# A nanobody against a 2OG-Fe(II) oxygenase from Denitrobaculum tricleocarpae

Target sequence: MQGAAPYGVLQYVIRNRQIQKYLDEKLARRIRPEVEKAFQTGFSKREDYRIAAYAAASGDSLAAHRDNPTAKTRHRRFSVFVTLNAEDFEGGALRFREYGCQDYRVGTGSAIIWSCSLLHEVRPVTQGQRFILGTHFFGN

Starting nanobody (both chains are numbered sequentially, without an antibody numbering scheme): QVQLQESGGGLVQAGGSLRLSCAASGSNSTPLSAGWYRQAPGKQREFVAISLFDVTFYAGSVKGRFTISRDNAKNTVYLQMNSLEPEDTAVYYCNVWVNSQRYWGQGTQVTVSA

The predicted pose of the binder on its target:
């Protein structure tokens, strides 16, 4: 089958429209100017918001990959996730192995944004349970 | 300021059931997330169950036995615990995330005897 991701990682789509509107206001609105500064371009569309869960009990991780490598995903320009419970897990850092071995972890309520074309991985969660909210942005 | 009050703990024999409640007061906002964690003596606090937006997740050790639910009208979150085992003995804490802040209750003791 496909690799380890999303093998032990549960993902659920947020379907509630009021929650979707809340996230558009709190997340997308705050991210847009940062993307425009960093990349000198913007986005006009998003995929569904998803929550992903990583459990230490099953050693959940995501193997190195890009977010836009196929015809179905080529529209994707920027990826984002928000850490929902940074105090409750160990491990689970984001790594961009083409750019070194630095691990990136952010606090609860903080986001990491990157270009969908970057090779990245999620290191194994070694203790607890990691929850993130994520999506991909596209369009212009 | 948001305050959380857990209730429903106690002593129960293995195989029994308990329902924990966590009532939130001091806020007009509905929590975006609500969860249950537990801590046994000498151990680290561990995740049990969480309701994140409209999605729920469970620790593997309780899946199928425990159910989290919310009554937003009462600002209360519940944990229904069935088929209890001695290994479930712990202090159970609820927490919520509201207004960009995380709040914890004082905890309720659950003791499961063999």
């Amino acid at each position: 089958m496909q690799g380890a991701a999303p093998y032990g990682v549960l993902q659920y789509v947020i379907r509630n429209r009021q929650i979707q509107k809340y996230l558009d206001e709190k997340l997308a609105r705050r991210i847009r100017p940062e993307v425009e500064k960093a990349f000198q371009t913007g986005f006009s569309k998003r995929e569904d918001y998803r929550i992903a869960a990583y459990a230490a009990a099953s050693g959940d991780s995501l193997a190195a990959h890009r977010d836009n490598p196929t015809a179905k995903t080529r529209h994707r320009r920027f990826s984002v996730f928000v850490t929902l419970n940074a105090e409750d897990f160990e491990g689970g850092a984001l790594r961009f192995r083409e750019y070194g071995c630095q691990d990136y972890r952010v606090g609860t309520g903080s986001a990491i944004i990157w270009s969908c074309s970057l090779l990245h991985e999620v290191r194994p969660v070694t203790q607890g349970q990691r929850f993130i909210l994520g999506t991909h942005f596209f369009g212009n | 300021q948001v305050q959380l009050q857990e209730s429903g703990g106690g002593l129960v024999q293995a195989g029994g059931s308990l329902r924990l409640s966590c009532a939130a007061s001091g806020s007009n906002s509905t929590p975006l997330s609500a969860g249950w964690y537990r801590q046994a003596p000498g151990k680290q606090r561990e995740f049990v169950a969480i309701s994140l937006f409209d999605v729920t997740f469970y620790a593997g050790s309780v899946k199928g036995r425990f159910t989290i639910s919310r009554d937003n009208a009462k600002n209360t979150v519940y944990l229904q615990m069935n088929s209890l085992e001695p290994e479930d003995t712990a202090v159970y804490y609820c927490n919520v995330w509201v207004n960009s802040q995380r709040y914890w209750g004082q905890g309720t003791q659950v003791t499961v005897s063999a």

All structures here are predicted, and every binding outcome is computed from them rather than measured.

## CDR1 and CDR2

Q: What does L32F, in the binder's CDR1, do?

A: Predicted affinity increases. Leu32 rests against target Tyr22, in a helix, whereas Phe32 reaches target Leu84. Binder Phe53 takes up the contact with Tyr22 and leaves target Ile51, and binder Trp97 now touches target Glu87. The larger ring probably fills this hydrophobic space better. This mutant becomes the reference.

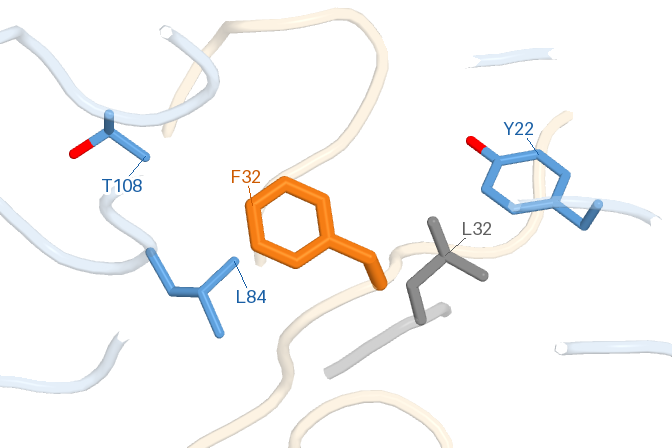
L32F with target Tyr22, Leu84 and Thr108; in the close-ups, the old side chain is gray, the new one orange and the target blue. These views use one predicted model apiece and draw its polar contacts as dashes; only those that persist from model to model count as bonds in the text.

Q: How do L52I and F53L fare together in CDR2?

A: The pair is predicted to be helpful. Ile52 keeps the contacts of Leu52 with target Ile51, Leu84 and Phe131. Leu53 stays on target Ile19 and Leu23 but gives up the ring's contacts with Ile14 and Tyr22. Elsewhere, binder Trp97 moves from target Glu87 to Leu84 and Gly109, and binder Arg102 gains salt-bridge contact with Glu87. The loops may settle better as a whole, though neither mutation can be credited alone. Both join the reference.

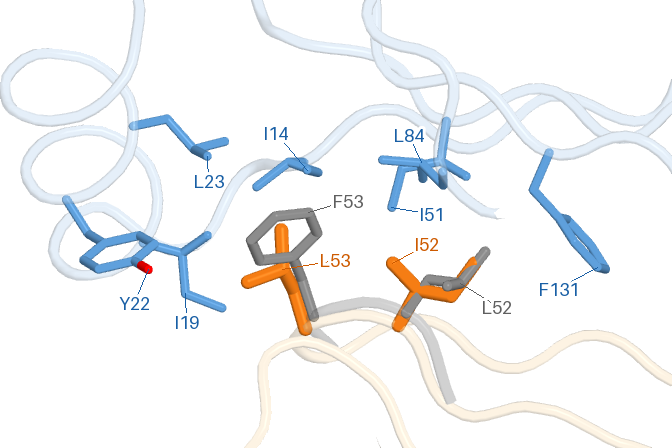
L52I and F53L with target Ile14, Ile19, Tyr22, Leu23, Ile51, Leu84 and Phe131.

## CDR3 and the CDR2 patch

Q: What follows from S100G in CDR3?

A: Predicted affinity is about the same. Neither Ser100 nor Gly100 makes a lasting contact with the target, so removing the side chain seems to cost nothing at the interface. The reference keeps serine.

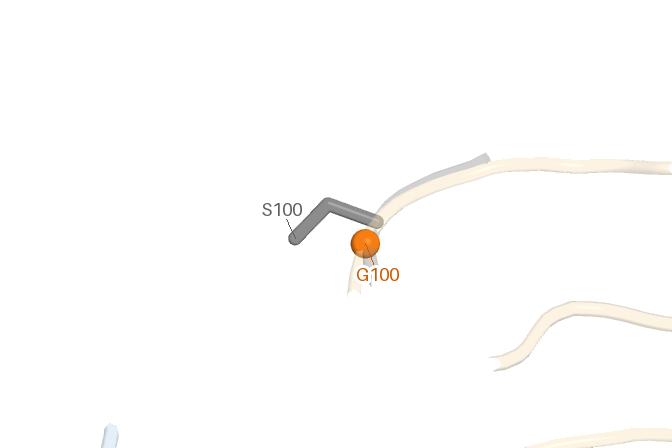
S100G, with no target residue near enough to be drawn.

Q: What happens when V55A in CDR2 is combined with R102H in CDR3?

A: The combination is predicted to be harmless, but brings no gain. Ala55 retains the contact of Val55 with target Tyr12 and loses Ile51, while binder Asp54 now touches and hydrogen-bonds to Tyr12. Arg102 lies against target Asn85 and forms salt bridges with Glu87 and Asp88; His102 instead hydrogen-bonds to the backbone of target Leu84 and touches Thr108. The new contacts may offset the lost ones. Neither mutation is kept.

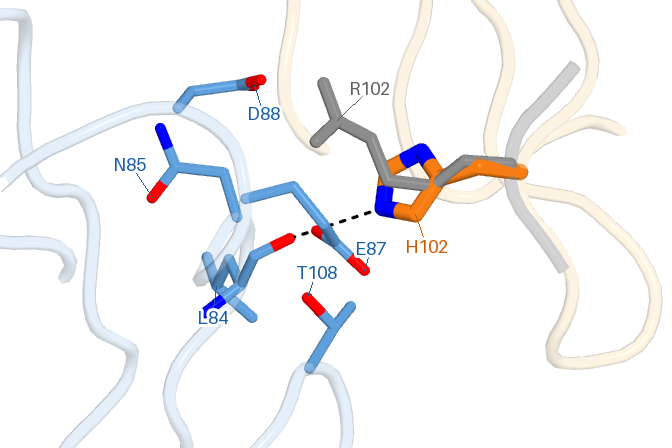
R102H with target Leu84, Asn85, Glu87, Asp88 and Thr108.

Q: How does the design respond to F57Y in CDR2?

A: There is little change in predicted affinity. Phe57 covers target Leu10, Tyr12, Ile51, Ala53 and Phe131. Tyr57 holds on to Tyr12, Ala53 and Phe131, and exchanges Leu10 and Ile51 for Gln129. A ring of similar size apparently serves this strand surface equally well. Phe57 stays.

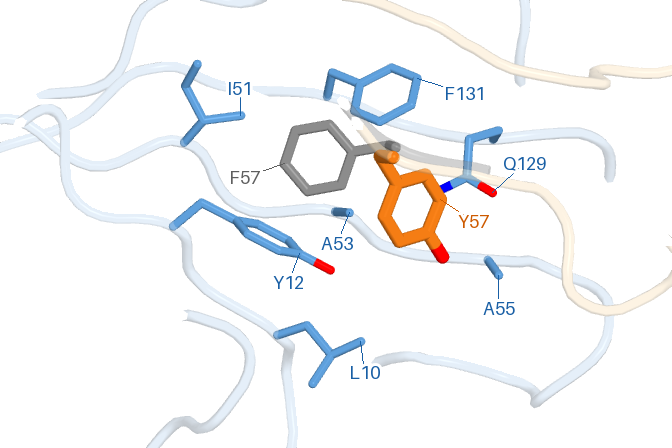
F57Y with target Leu10, Tyr12, Ile51, Ala53, Ala55, Gln129 and Phe131.

Q: What comes of pairing V55Y with R102Y?

A: Predicted affinity decreases sharply. Tyr55 keeps target Ile51 but leaves Tyr12 for Ile14 and hydrogen bonds to the backbone of Val13 and Arg15. Tyr102 touches target Glu87 and hydrogen-bonds to Asp88, but cannot form the salt bridges of arginine. Binder Asp54 gains a hydrogen bond to target Asn16, while binder Phe57 loses target Ala53 and binder Trp97 loses target Leu84. Lost charge pairing and disturbed packing could both contribute, and this mutant cannot separate them. Both mutations are dropped.

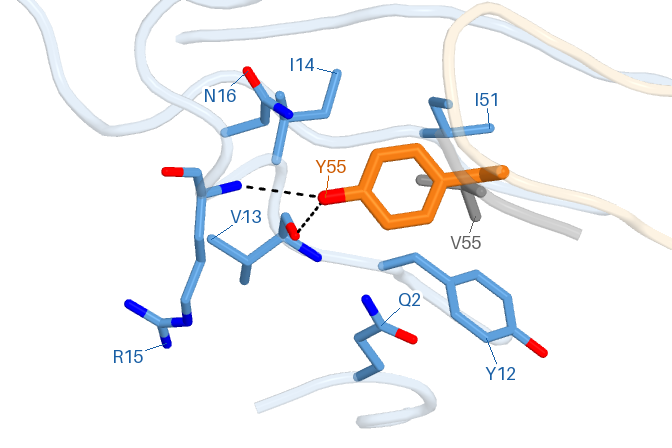
V55Y with target Tyr12, Val13, Ile14, Arg15, Asn16 and Ile51.

Q: What is the effect of W97F in CDR3?

A: The mutation is predicted to be neutral. Trp97 touches target Leu84, Thr108 and Gly109, and the smaller Phe97 reaches only Thr108 and Gly109. The full bulk of tryptophan seems unnecessary here. The reference is unchanged.

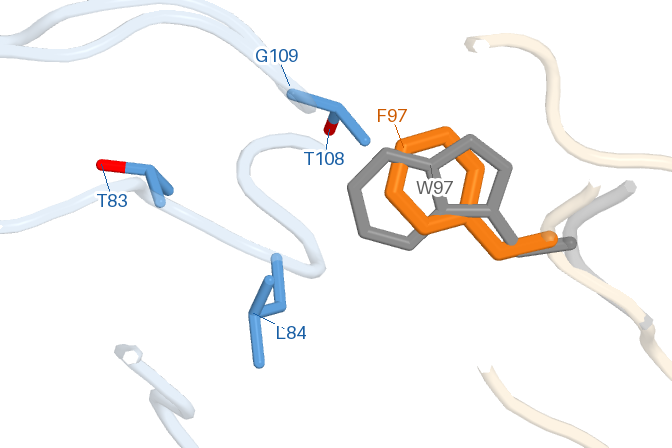
W97F with target Thr83, Leu84, Thr108 and Gly109.

Q: What does D54E do in CDR2?

A: Predicted affinity holds roughly steady. Like Asp54, Glu54 rests on target Ile19, and its longer side chain adds a hydrogen bond to the backbone of target Arg15. That bond may do little more than replace one to water. Asp54 remains.

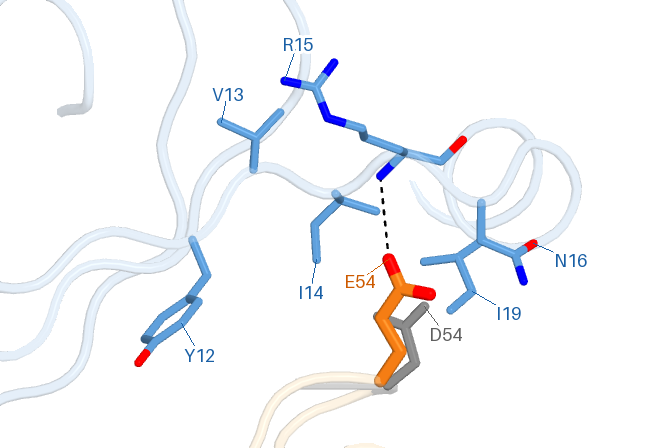
D54E with target Tyr12, Val13, Ile14, Arg15, Asn16 and Ile19.

Q: How does the double mutant with V55Y and F57Y compare?

A: It is predicted to be harmless, with no advantage. Tyr55 keeps target Tyr12 and Ile51 and adds Phe131, while Tyr57 withdraws from Tyr12 and Ile51 but stays on Leu10, Ala53 and Phe131. Binder Asp54 touches and hydrogen-bonds to target Tyr12. Binder Tyr37 loses its packing against target Asp88, and binder Trp97 loses target Leu84 and Gly109.

Since Tyr55 can be accommodated, suspicion for the earlier drop falls on R102Y, although Tyr55 sits differently in that mutant. Neither mutation is carried forward.

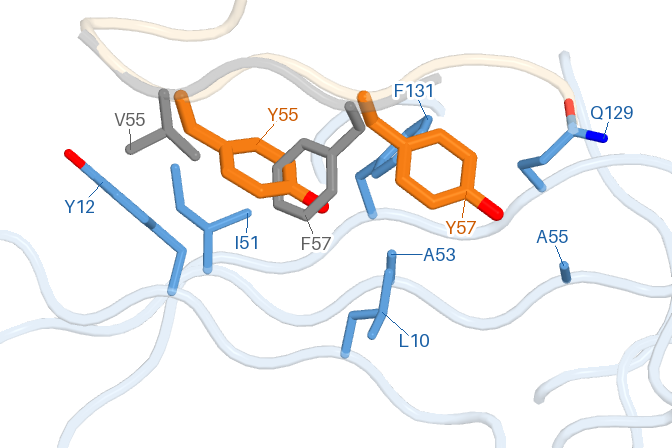
V55Y and F57Y with target Leu10, Tyr12, Ile51, Ala53, Ala55, Gln129 and Phe131.

## Positions 32, 54, 55 and 57

Q: What does F32N do in CDR1?

A: It is predicted to be harmful. Asn32 hydrogen-bonds to target Tyr22 but gives up the ring's contact with Leu84. Binder Trp97 shifts from target Leu84 and Gly109 to Glu87, and binder Arg102 loses salt-bridge contact with Glu87. A small polar side chain probably leaves the hydrophobic space underfilled, which also fits the advantage of phenylalanine over leucine. The reference keeps Phe32.

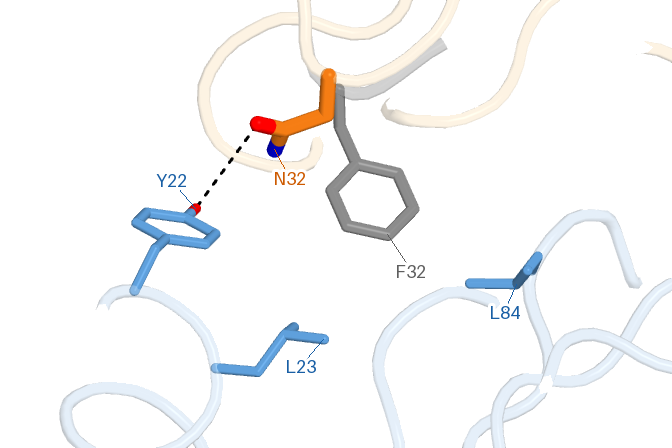
F32N with target Tyr22, Leu23 and Leu84.

Q: How does D54Y fare in CDR2?

A: Predicted affinity decreases. Asp54 touches target Ile19, but Tyr54 finds no consistent partner. Given that glutamate is tolerated, the position may prefer an acidic or less bulky side chain, though the contacts do not show which. The mutation is discarded.

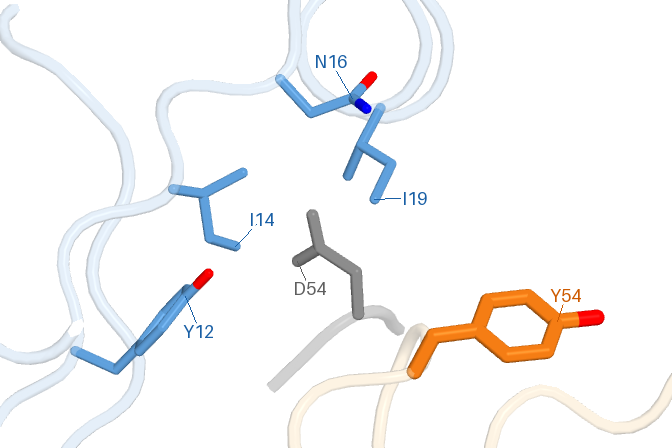
D54Y with target Tyr12, Ile14, Asn16 and Ile19.

Q: What results from V55W together with F57W?

A: The pair is predicted to be very harmful. Trp55 touches target Tyr12, Ile51 and Phe131, and binder Asp54 gains packing and a hydrogen bond with Tyr12. Trp57 retains target Leu10 and Phe131 but loses Tyr12, Ile51 and Ala53. Since tyrosines are tolerated at both positions, the larger tryptophans may crowd the patch, though neither can be blamed individually. Val55 and Phe57 stay.

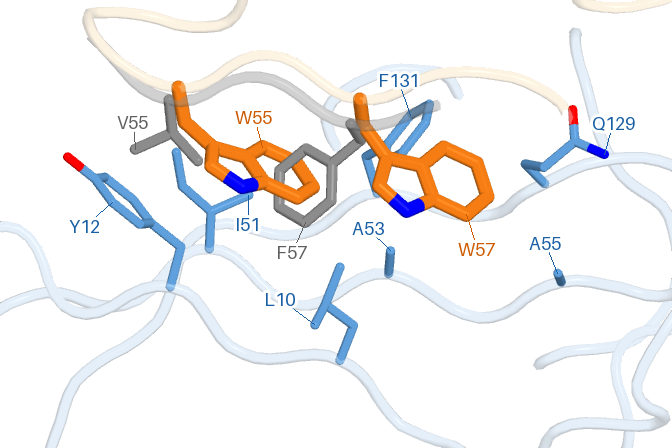
V55W and F57W with target Leu10, Tyr12, Ile51, Ala53, Ala55, Gln129 and Phe131.

## Packing in CDR3 and CDR2

Q: What happens with W97L in CDR3?

A: Predicted affinity increases. Leu97 keeps the contacts of Trp97 with target Leu84 and Thr108 and lets go of Gly109, while binder Phe32 now reaches target Leu23. Unlike phenylalanine, leucine sheds bulk without losing Leu84, and it may leave Phe32 more room to settle against the helix. This mutant is the new reference.

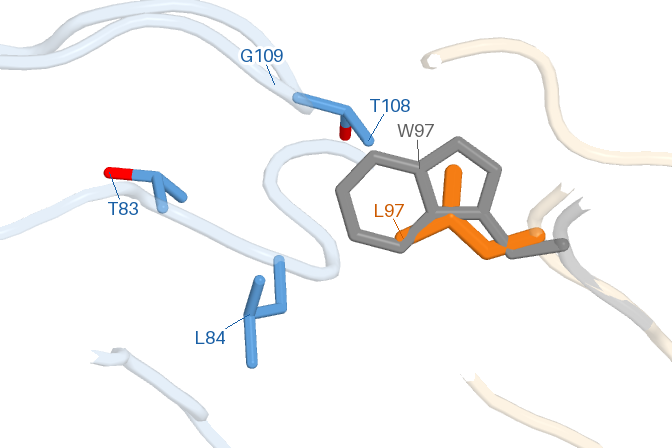
W97L with target Thr83, Leu84, Thr108 and Gly109.

Q: What is the outcome of F57G in CDR2?

A: Predicted affinity decreases steeply. In the current reference, Phe57 covers target Tyr12, Ile51, Ala53 and Phe131. With glycine, the complex cannot be modelled reliably, so there are no new contacts to interpret. The ring is probably an anchor, a role tyrosine can also fill, and glycine may loosen the binder's backbone as well. Phe57 is retained.

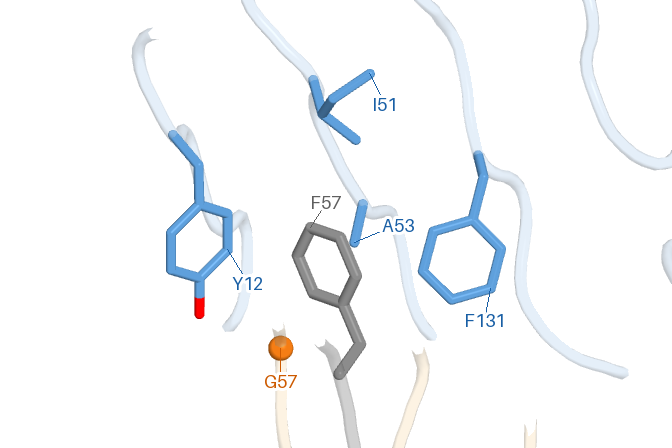
F57G with target Tyr12, Ile51, Ala53 and Phe131.

## Polar and charged positions

Q: What do D54E and S100G do in combination?

A: Together they are predicted to be neutral, as each is separately on the previous reference. Glu54 touches target Ile19 just as Asp54 does, this time without the backbone hydrogen bond. Ser100 only grazes target Thr108 and Gly109, and Gly100 grazes Thr108. So little changes that a similar result is unsurprising, and neither mutation is adopted.

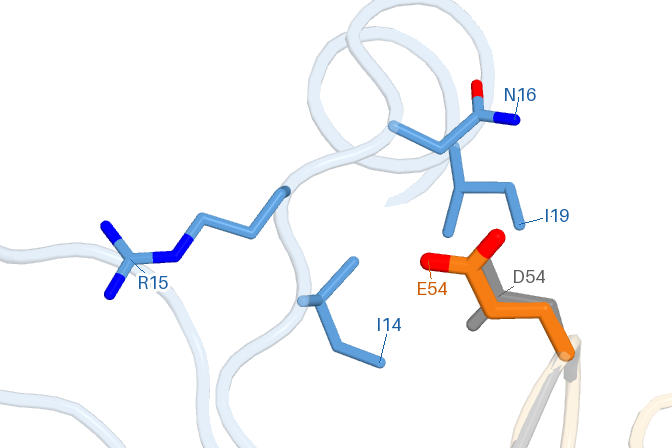
D54E with target Ile14, Arg15, Asn16 and Ile19.

Q: How does R102K in CDR3 compare with the reference?

A: The mutation is predicted to be harmful. Arg102 forms salt bridges with target Glu87 and Asp88 and lies against Asn85 and Thr108. Lys102 keeps the bridge to Asp88, merely touches Glu87 and loses the other contacts. Positive charge alone seems insufficient: arginine's broad, flat tip can span both acids and pack beside them. Arg102 stays.

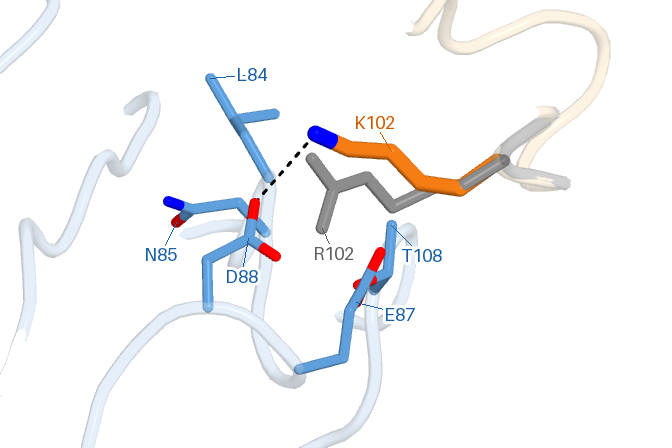
R102K with target Leu84, Asn85, Glu87, Asp88 and Thr108.

Q: What does R102E do at the same position?

A: Predicted affinity decreases greatly. In place of arginine's salt bridges and packing, Glu102 puts a negative charge beside target Glu87 and Asp88, where repulsion is likely. New contacts of binder Phe32 with target Leu133 and binder Trp104 with target Asp88 do not compensate. The mutation is not kept.

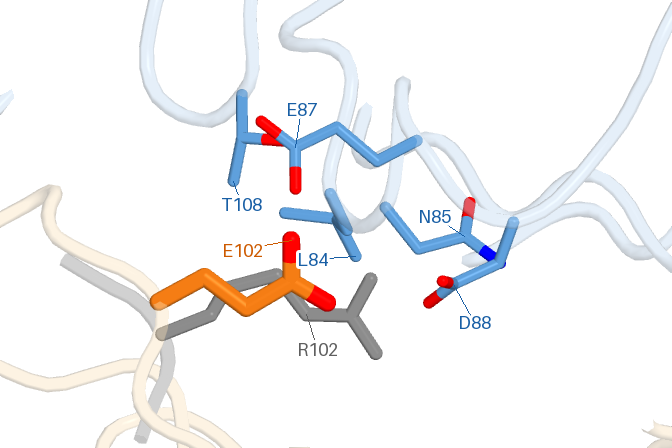
R102E with target Leu84, Asn85, Glu87, Asp88 and Thr108.

## The whole interface

The best design carries L32F, L52I, F53L and W97L. Its interface is modelled with confidence, and its predicted binding is far better than that of the starting nanobody.

Final sequence: QVQLQESGGGLVQAGGSLRLSCAASGSNSTPFSAGWYRQAPGKQREFVAISILDVTFYAGSVKGRFTISRDNAKNTVYLQMNSLEPEDTAVYYCNVLVNSQRYWGQGTQVTVSA

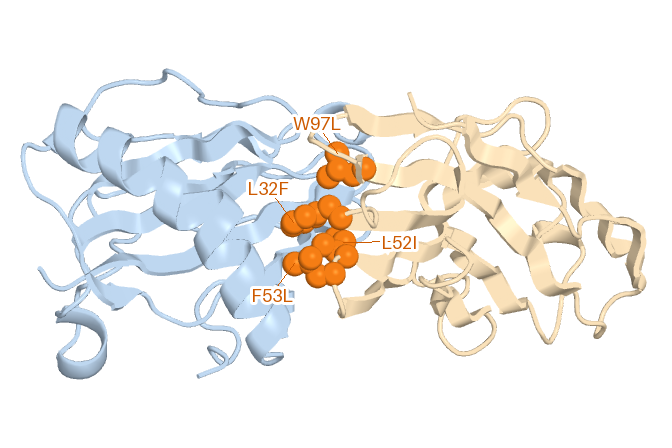
The final complex, with the target in pale blue, the binder in pale orange and side chains that differ from the start as orange spheres.

On the target's strands, the predictions favor hydrophobic cover of Tyr12, Ile51, Ala53 and Phe131. Binder position 57 appears to need a ring the size of phenylalanine or tyrosine, supported by Ile52 and by the more tolerant position 55. Binder Phe47 and Ile50 also lie on target Phe131, but are never mutated.

Around the target's helix and Leu84, they favor closely fitting nonpolar side chains. Binder Phe32 meets target Tyr22, Leu23 and Leu84, binder Leu53 meets Ile19 and Leu23, and binder Leu97 meets Leu84 and Thr108. Larger is not always better, as position 97 shows.

At target Glu87 and Asp88, they favor binder Arg102, with framework Tyr37 also hydrogen-bonding to Asp88. Histidine at 102 matches arginine in the one mutant tested, alongside V55A. Binder position 54 accepts either acidic residue, and position 100 either serine or glycine.

In the binder, the predictions argue against asparagine at 32, tyrosine at 54, glycine at 57, paired tryptophans at 55 and 57, and paired tyrosines at 55 and 102. At 102 they also disfavor lysine and, much more strongly, a negative charge facing the target's acids.